The target was YbaQ, a putative helix-turn-helix transcriptional regulator. The site lay across its N-terminal tail, an early helix, and a later stretch where a loop joins two helices.

Target sequence: MLMHNPPHPGEVLRELCLEPLGLTVTAAAEALGVSRKTLSAVLNGKAGISPEMAIRLSIAFDTSAESWMNQQSQYELWHAEQHRNELNVKKLVAA

The binder was a nanobody, numbered sequentially along its chain rather than by an antibody scheme.

Starting design: EVQLVESGGGVVQPGGSLRLSCVASRIDFSLQWWAWYRQTPGNQRDWLATIFTTGKTLYADSVKGRFTVSRDNAKNTVYLQMNSLRPEDTALYYCRDVNSGYWGQGTLVTVSS

This is the structural model for those sequences.
Amino acid sequence: MLMHNPPHPGEVLRELCLEPLGLTVTAAAEALGVSRKTLSAVLNGKAGISPEMAIRLSIAFDTSAESWMNQQSQYELWHAEQHRNELNVKKLVAA
Amino acid sequence: EVQLVESGGGVVQPGGSLRLSCVASRIDFSLQWWAWYRQTPGNQRDWLATIFTTGKTLYADSVKGRFTVSRDNAKNTVYLQMNSLRPEDTALYYCRDVNSGYWGQGTLVTVSS
């Protein structure tokens, strides 16, 4: 099911994981085994969740990696859908 | 649209208990992360508890040990069991589907003698 205008996975990570646990970006990056720059890019919506990052998050916060990848996919699909009419695609399967 | 309907709020005496429910529709409930918040007049919503798809839970220090969040994927429902209620727990309580960003409309809890 396609979500309507879902938050970027970085916003979810900040709101659900960092803020509730009182974690700084530096502390969270250290725990995740990534640079502060890498984590900051995700948190600020400049980068998405890679499969490796999804695994790191699943370990650190006892979440499923699939849920993080789904959030990423839902975000990307919503924004691509806003440009549906610009894709110029011919229908090849009859109704 | 996602629809979230909270229920179970009411008036209760200090030390009492209430169980809040949030029924979700038009969403794949089992794939979502669920959270409870509360809001008093003039203040921002305060996070209380989260339950992940794995069943892992997190709690704010102010409610840890008194509140328990749970989920029933078969009923598309998330619960907040509130025990040892205090007057400062009086608030409008919201559930949230964190992945979609949607909020319910809230259910009022009043703790007074």

Nothing was tested at the bench; all structures and effects on binding were predicted. At the start, the binder's Trp33 lay against the target's Val12, Leu16, Thr63, Ser67 and Trp68, its CDR2 met Asp62 and Thr63, and its Arg96 formed a salt bridge with Glu15. Each mutant was built on the current lead and compared with it.

Thr53 to Trp, in the binder's CDR2, was predicted to be unfavorable for binding. Threonine had only grazed the target's Ser64 and Ser67. The mutant could not be placed reliably, so crowding by the large ring was only a guess.

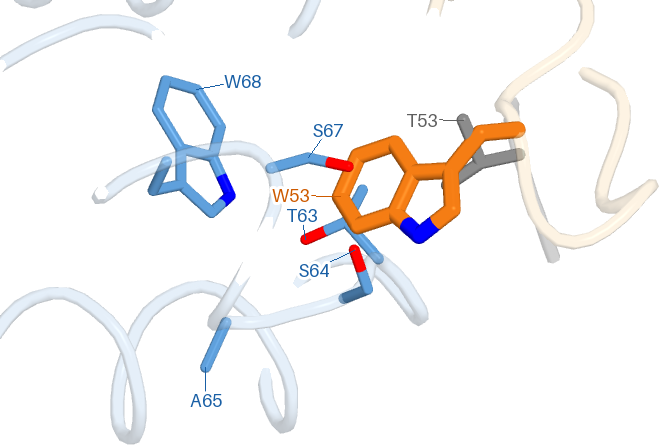
Thr53 to Trp, overlaid on the earlier pose near target Ser64 and Ser67, with the old side chain gray, the new one orange and target residues blue. In every panel, a dashed line is a polar contact in that particular model; the text counts only contacts that most of the models share.

Leu31 to His in CDR1, with Ser100 to Trp in CDR3, probably bound more loosely than the current lead in the model. Leu31 had made no stable contact, and Ser100 had brushed the target's tail. Again no trustworthy pose emerged, and neither change could be singled out.

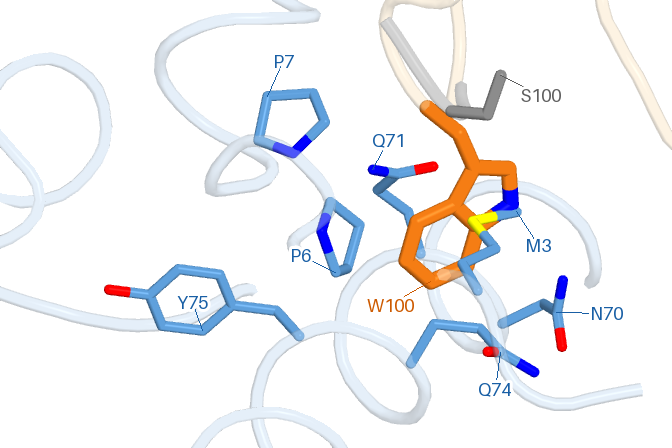
Ser100 to Trp, overlaid on the earlier pose near target Met3, Pro6 and Pro7.

Against the current lead, the Trp34 to Met mutant won on predicted affinity and was carried forward. Neither side chain at this CDR1 position made steady contact with the target, so the contacts did not explain the gain.

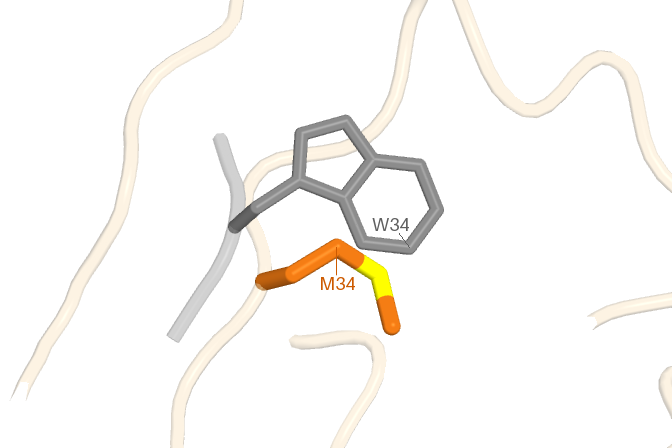
Trp34 to Met, with no target residue close enough to draw.

Thr53 to Asp was strongly favorable for predicted binding and was kept. Where threonine had no lasting contact, aspartate hydrogen-bonded to both the backbone and side chain of the target's Ser64. That serine sits at the start of a helix, where exposed backbone NH groups often suit a carboxylate. The binder's Leu31 also engaged Glu66, Ser67 and Asn70, although its Tyr37 lost a hydrogen bond to Glu15.

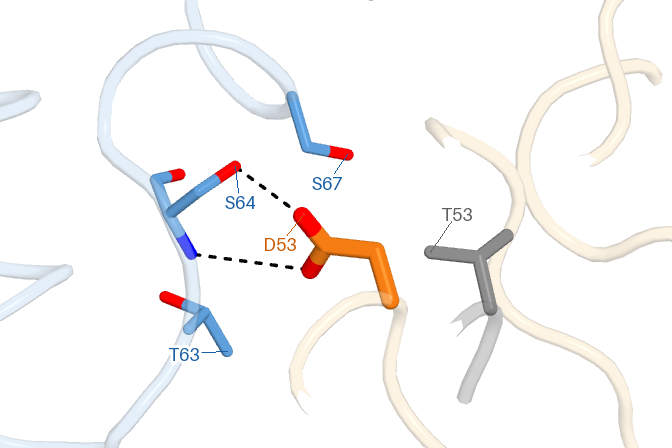
Thr53 to Asp beside target Thr63, Ser64 and Ser67.

Next door, Thr54 to Met was predicted to bind more loosely than the current lead. Methionine still lay against the target's Thr63 and Ser64, but lost threonine's hydrogen bond to the Asp62 backbone. The missing hydroxyl was a plausible cause.

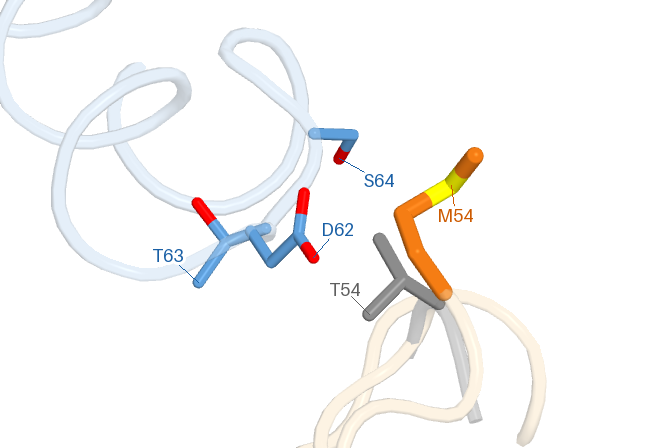
Thr54 to Met beside target Asp62, Thr63 and Ser64.

The mutant combining Trp33 to Leu, in CDR1, with Ser100 to Gly lost heavily on predicted affinity. Tryptophan had packed against the target's Val12, Cys17, Thr63 and Trp68 and hydrogen-bonded to Ser67; leucine merely skimmed Val12 and Ser67. Glycine gave up serine's packing on Met3. The larger loss of contact was at position 33, but this pair alone could not assign blame.

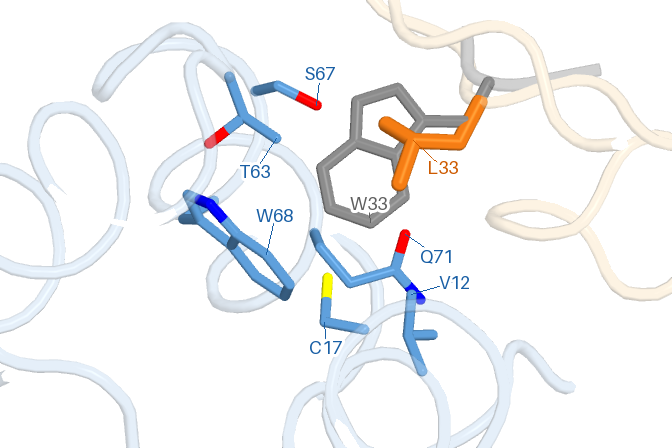
Trp33 to Leu among target Val12, Cys17, Thr63, Ser67 and Trp68.

Asp53 to Ala was predicted to be strongly unfavorable. Both hydrogen bonds to the target's Ser64 vanished, and alanine hardly reached Ser67. This supported the idea that the carboxylate anchored CDR2.

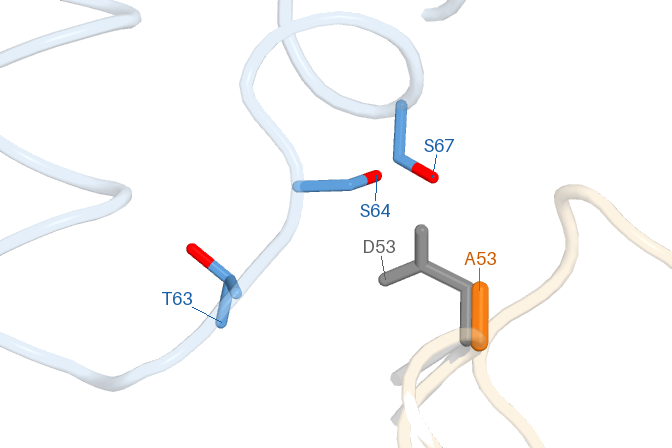
Asp53 to Ala beside target Thr63, Ser64 and Ser67.

Thr50 to Val in CDR2, with Ser100 to Gly, came out as probably tighter in the model, and both changes joined the current lead. Valine kept threonine's contact with the target's Leu16, offering a methyl in place of a hydroxyl, while glycine only brushed the tail. Elsewhere, the binder's Trp47 reached Leu16, Leu58 reached Leu21, and Tyr102 hydrogen-bonded to the His4 backbone. The credit could not be divided.

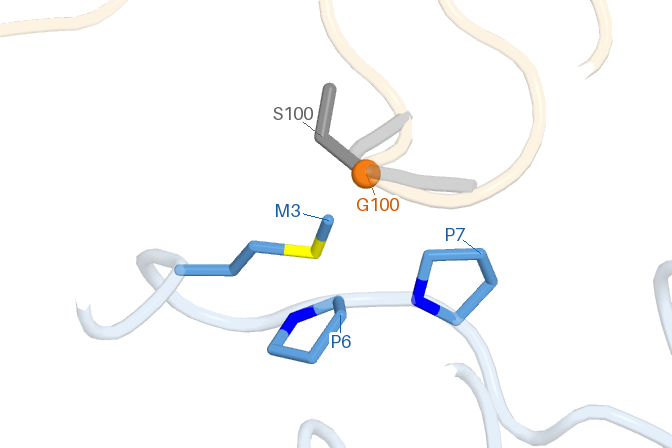
Ser100 to Gly beside target Met3, Pro6 and Pro7.

The Arg26 to Val mutant, altered in CDR1, roughly tied on predicted affinity and was not kept. Valine lost arginine's contact with the target's Met1, but the binder's Ile27 took it up, perhaps compensating.

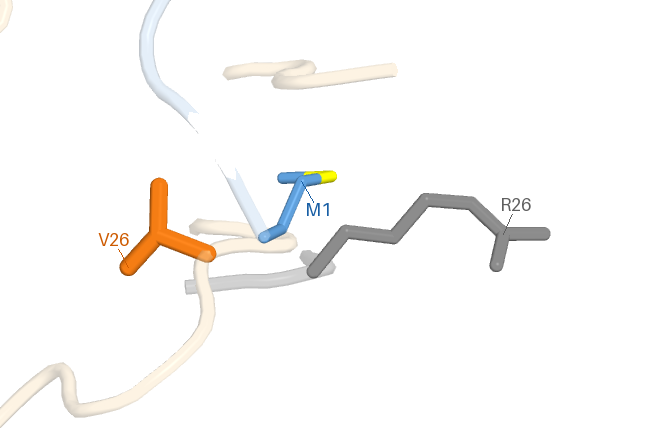
Arg26 to Val near target Met1.

Trp33 to Ala together with Asp53 to Phe was very unfavorable for computed binding. Of tryptophan's many partners on the target, alanine kept only Leu16. Phenylalanine rested on Ser64 and Ser67 but could not replace aspartate's hydrogen bonds. Either loss might have been costly.

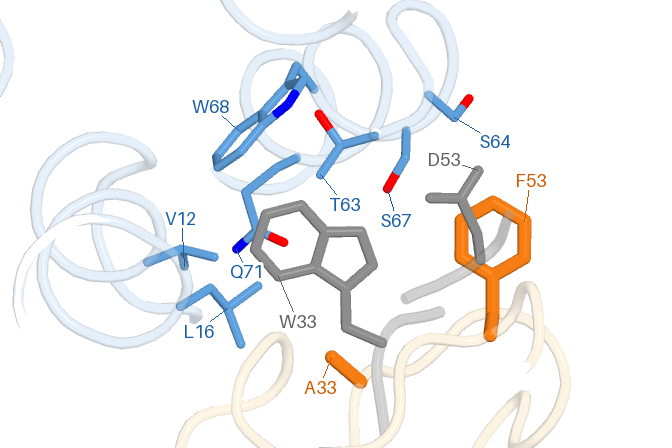
Trp33 to Ala and Asp53 to Phe, with target Val12, Leu16, Ser64, Ser67 and Trp68.

Trp33 to Leu on its own was predicted to bind far more loosely than the current lead. Leucine made only glancing contact with the target's Val12, Ser67 and Gln71, and the binder's Asp53 lost its bond to the Ser64 backbone. Being hydrophobic was apparently not enough: the position seemed to need the indole's breadth, and perhaps its hydrogen-bonding NH.

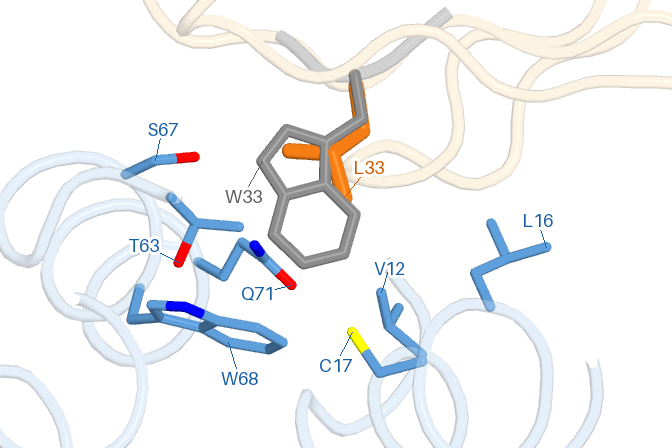
Trp33 to Leu among target Val12, Leu16, Cys17, Ser67 and Trp68.

Against the current lead, the Phe52 to Trp mutant lost on predicted affinity. The larger CDR2 ring kept the target's Cys17 and Thr63 and added Phe61. However, the binder's Asp53 lost its bond to the Ser64 backbone and Thr54 stopped packing on Asp62, suggesting that the extra bulk disturbed its neighbors.

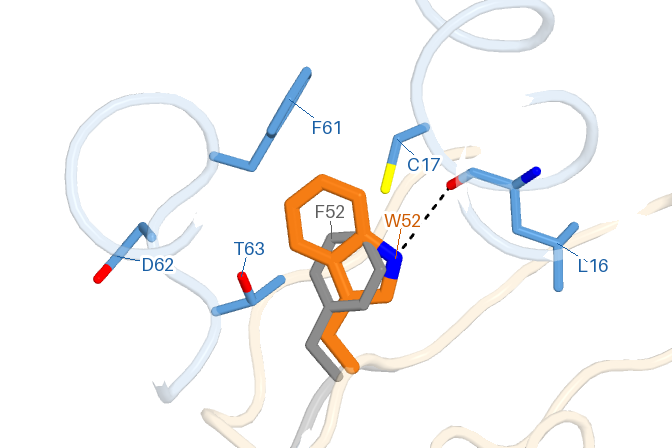
Phe52 to Trp near target Cys17, Phe61 and Thr63.

Asp53 to Ser with Arg96 to Gln, in CDR3, was predicted to be highly unfavorable. Serine hydrogen-bonded to the target's Ser67 instead of Ser64, and neutral glutamine lost the salt bridge to Glu15 without finding another partner. The salt bridge's own worth remained unknown, since Arg96 was never changed alone.

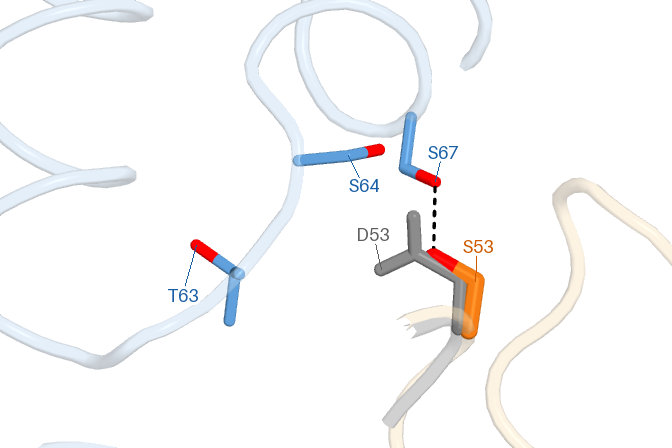
Asp53 to Ser beside target Thr63, Ser64 and Ser67.

Val98 to Pro, in CDR3, was modelled as probably tighter and became the current lead. Proline kept valine's contact with the target's Leu16 but lost Val12; the binder's Val50 also left Leu16, and Asn99 lost a hydrogen bond to Ser67. The contacts did not account for the gain, though proline may have stiffened the loop in a useful shape.

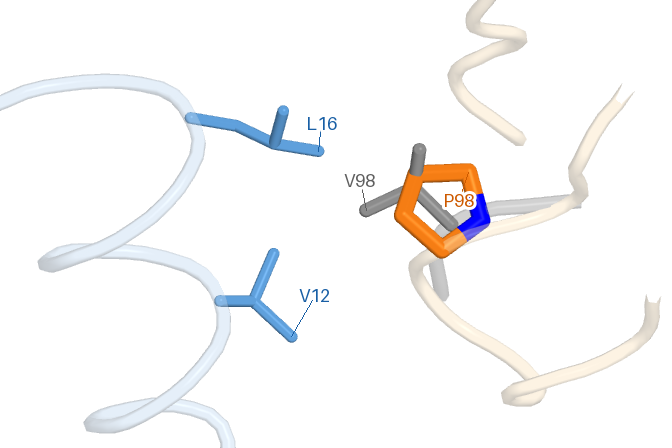
Val98 to Pro near target Val12 and Leu16.

The Gly101 to Asp mutant, also altered in CDR3, was about level on predicted affinity and was set aside. Aspartate packed on the target's Pro7, which glycine had only grazed, but its charge found no partner.

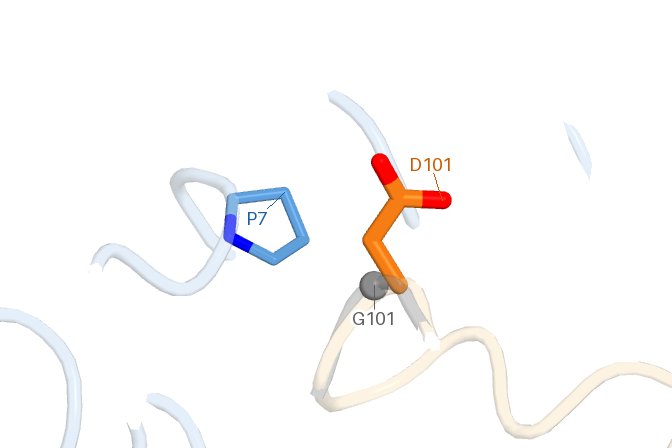
Gly101 to Asp beside target Pro7.

Thr54 to Ile with Leu58 to Phe, both in CDR2, was unfavorable for predicted binding. Phenylalanine simply kept leucine's contact with the target's Leu21. Isoleucine, like methionine before it, lost the hydrogen bond to the Asp62 backbone, which fitted a role for the hydroxyl without clearing the other change.

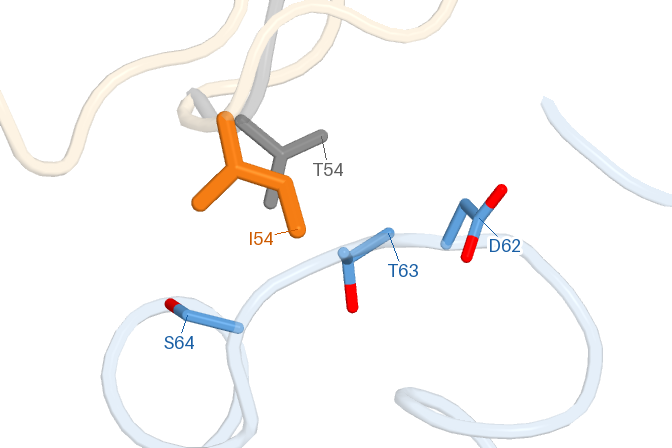
Thr54 to Ile beside target Asp62, Thr63 and Ser64.

Lys56 to Arg, in CDR2, was probably indistinguishable from the current lead in predicted binding and was not adopted. Arginine kept lysine's packing on the target's Asp62 and added packing and a backbone hydrogen bond at Phe61. More contacts did not mean a better design.

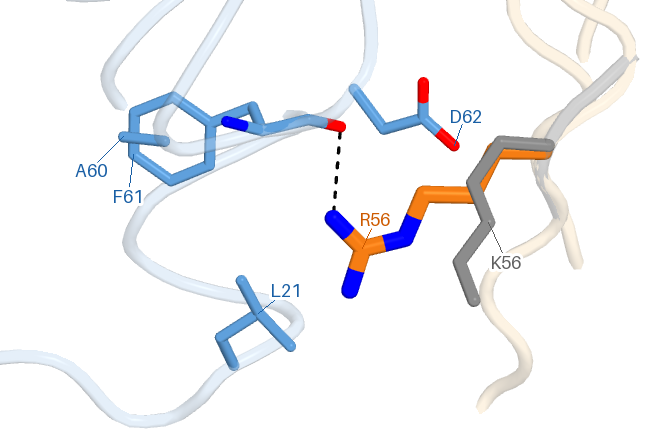
Lys56 to Arg near target Phe61 and Asp62.

The best design overall carried Trp34 to Met, Thr50 to Val, Thr53 to Asp, Val98 to Pro and Ser100 to Gly. It was predicted to bind far better than the start, with a confidently modelled interface.

Final design: EVQLVESGGGVVQPGGSLRLSCVASRIDFSLQWMAWYRQTPGNQRDWLAVIFDTGKTLYADSVKGRFTVSRDNAKNTVYLQMNSLRPEDTALYYCRDPNGGYWGQGTLVTVSS

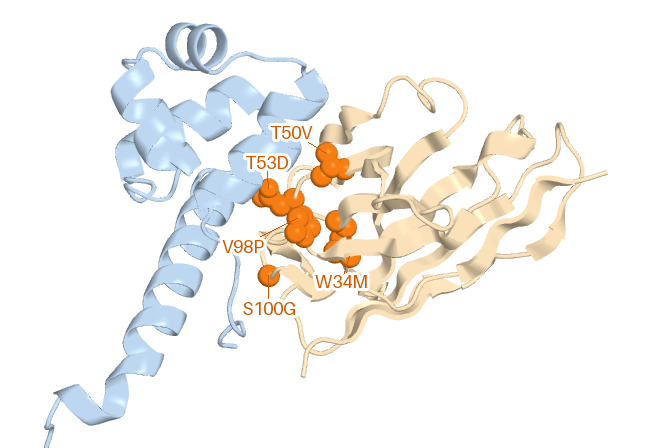
The final complex, with the target pale blue, the binder pale orange and the side chains that differ from the start as orange spheres.

Above all, the predictions favored two features of the binder: tryptophan at 33, spanning the target's Val12, Leu16, Cys17, Thr63 and Trp68 while hydrogen-bonding to Ser67, and aspartate at 53, bonding twice to Ser64. Around these they favored phenylalanine at 52 against Cys17 and Thr63, threonine at 54 for the Asp62 backbone, proline at 98 against Leu16, and methionine at 34, for reasons unseen. Val50 and Gly100 were supported only as a pair, and Arg96, facing Glu15, seemed prudent to keep. Positions 26, 56 and 101 tolerated the substitutions tried. The predictions argued against shrinking Trp33, removing the carboxylate at 53, enlarging Phe52, or trading the hydroxyl at 54 for a hydrophobic side chain.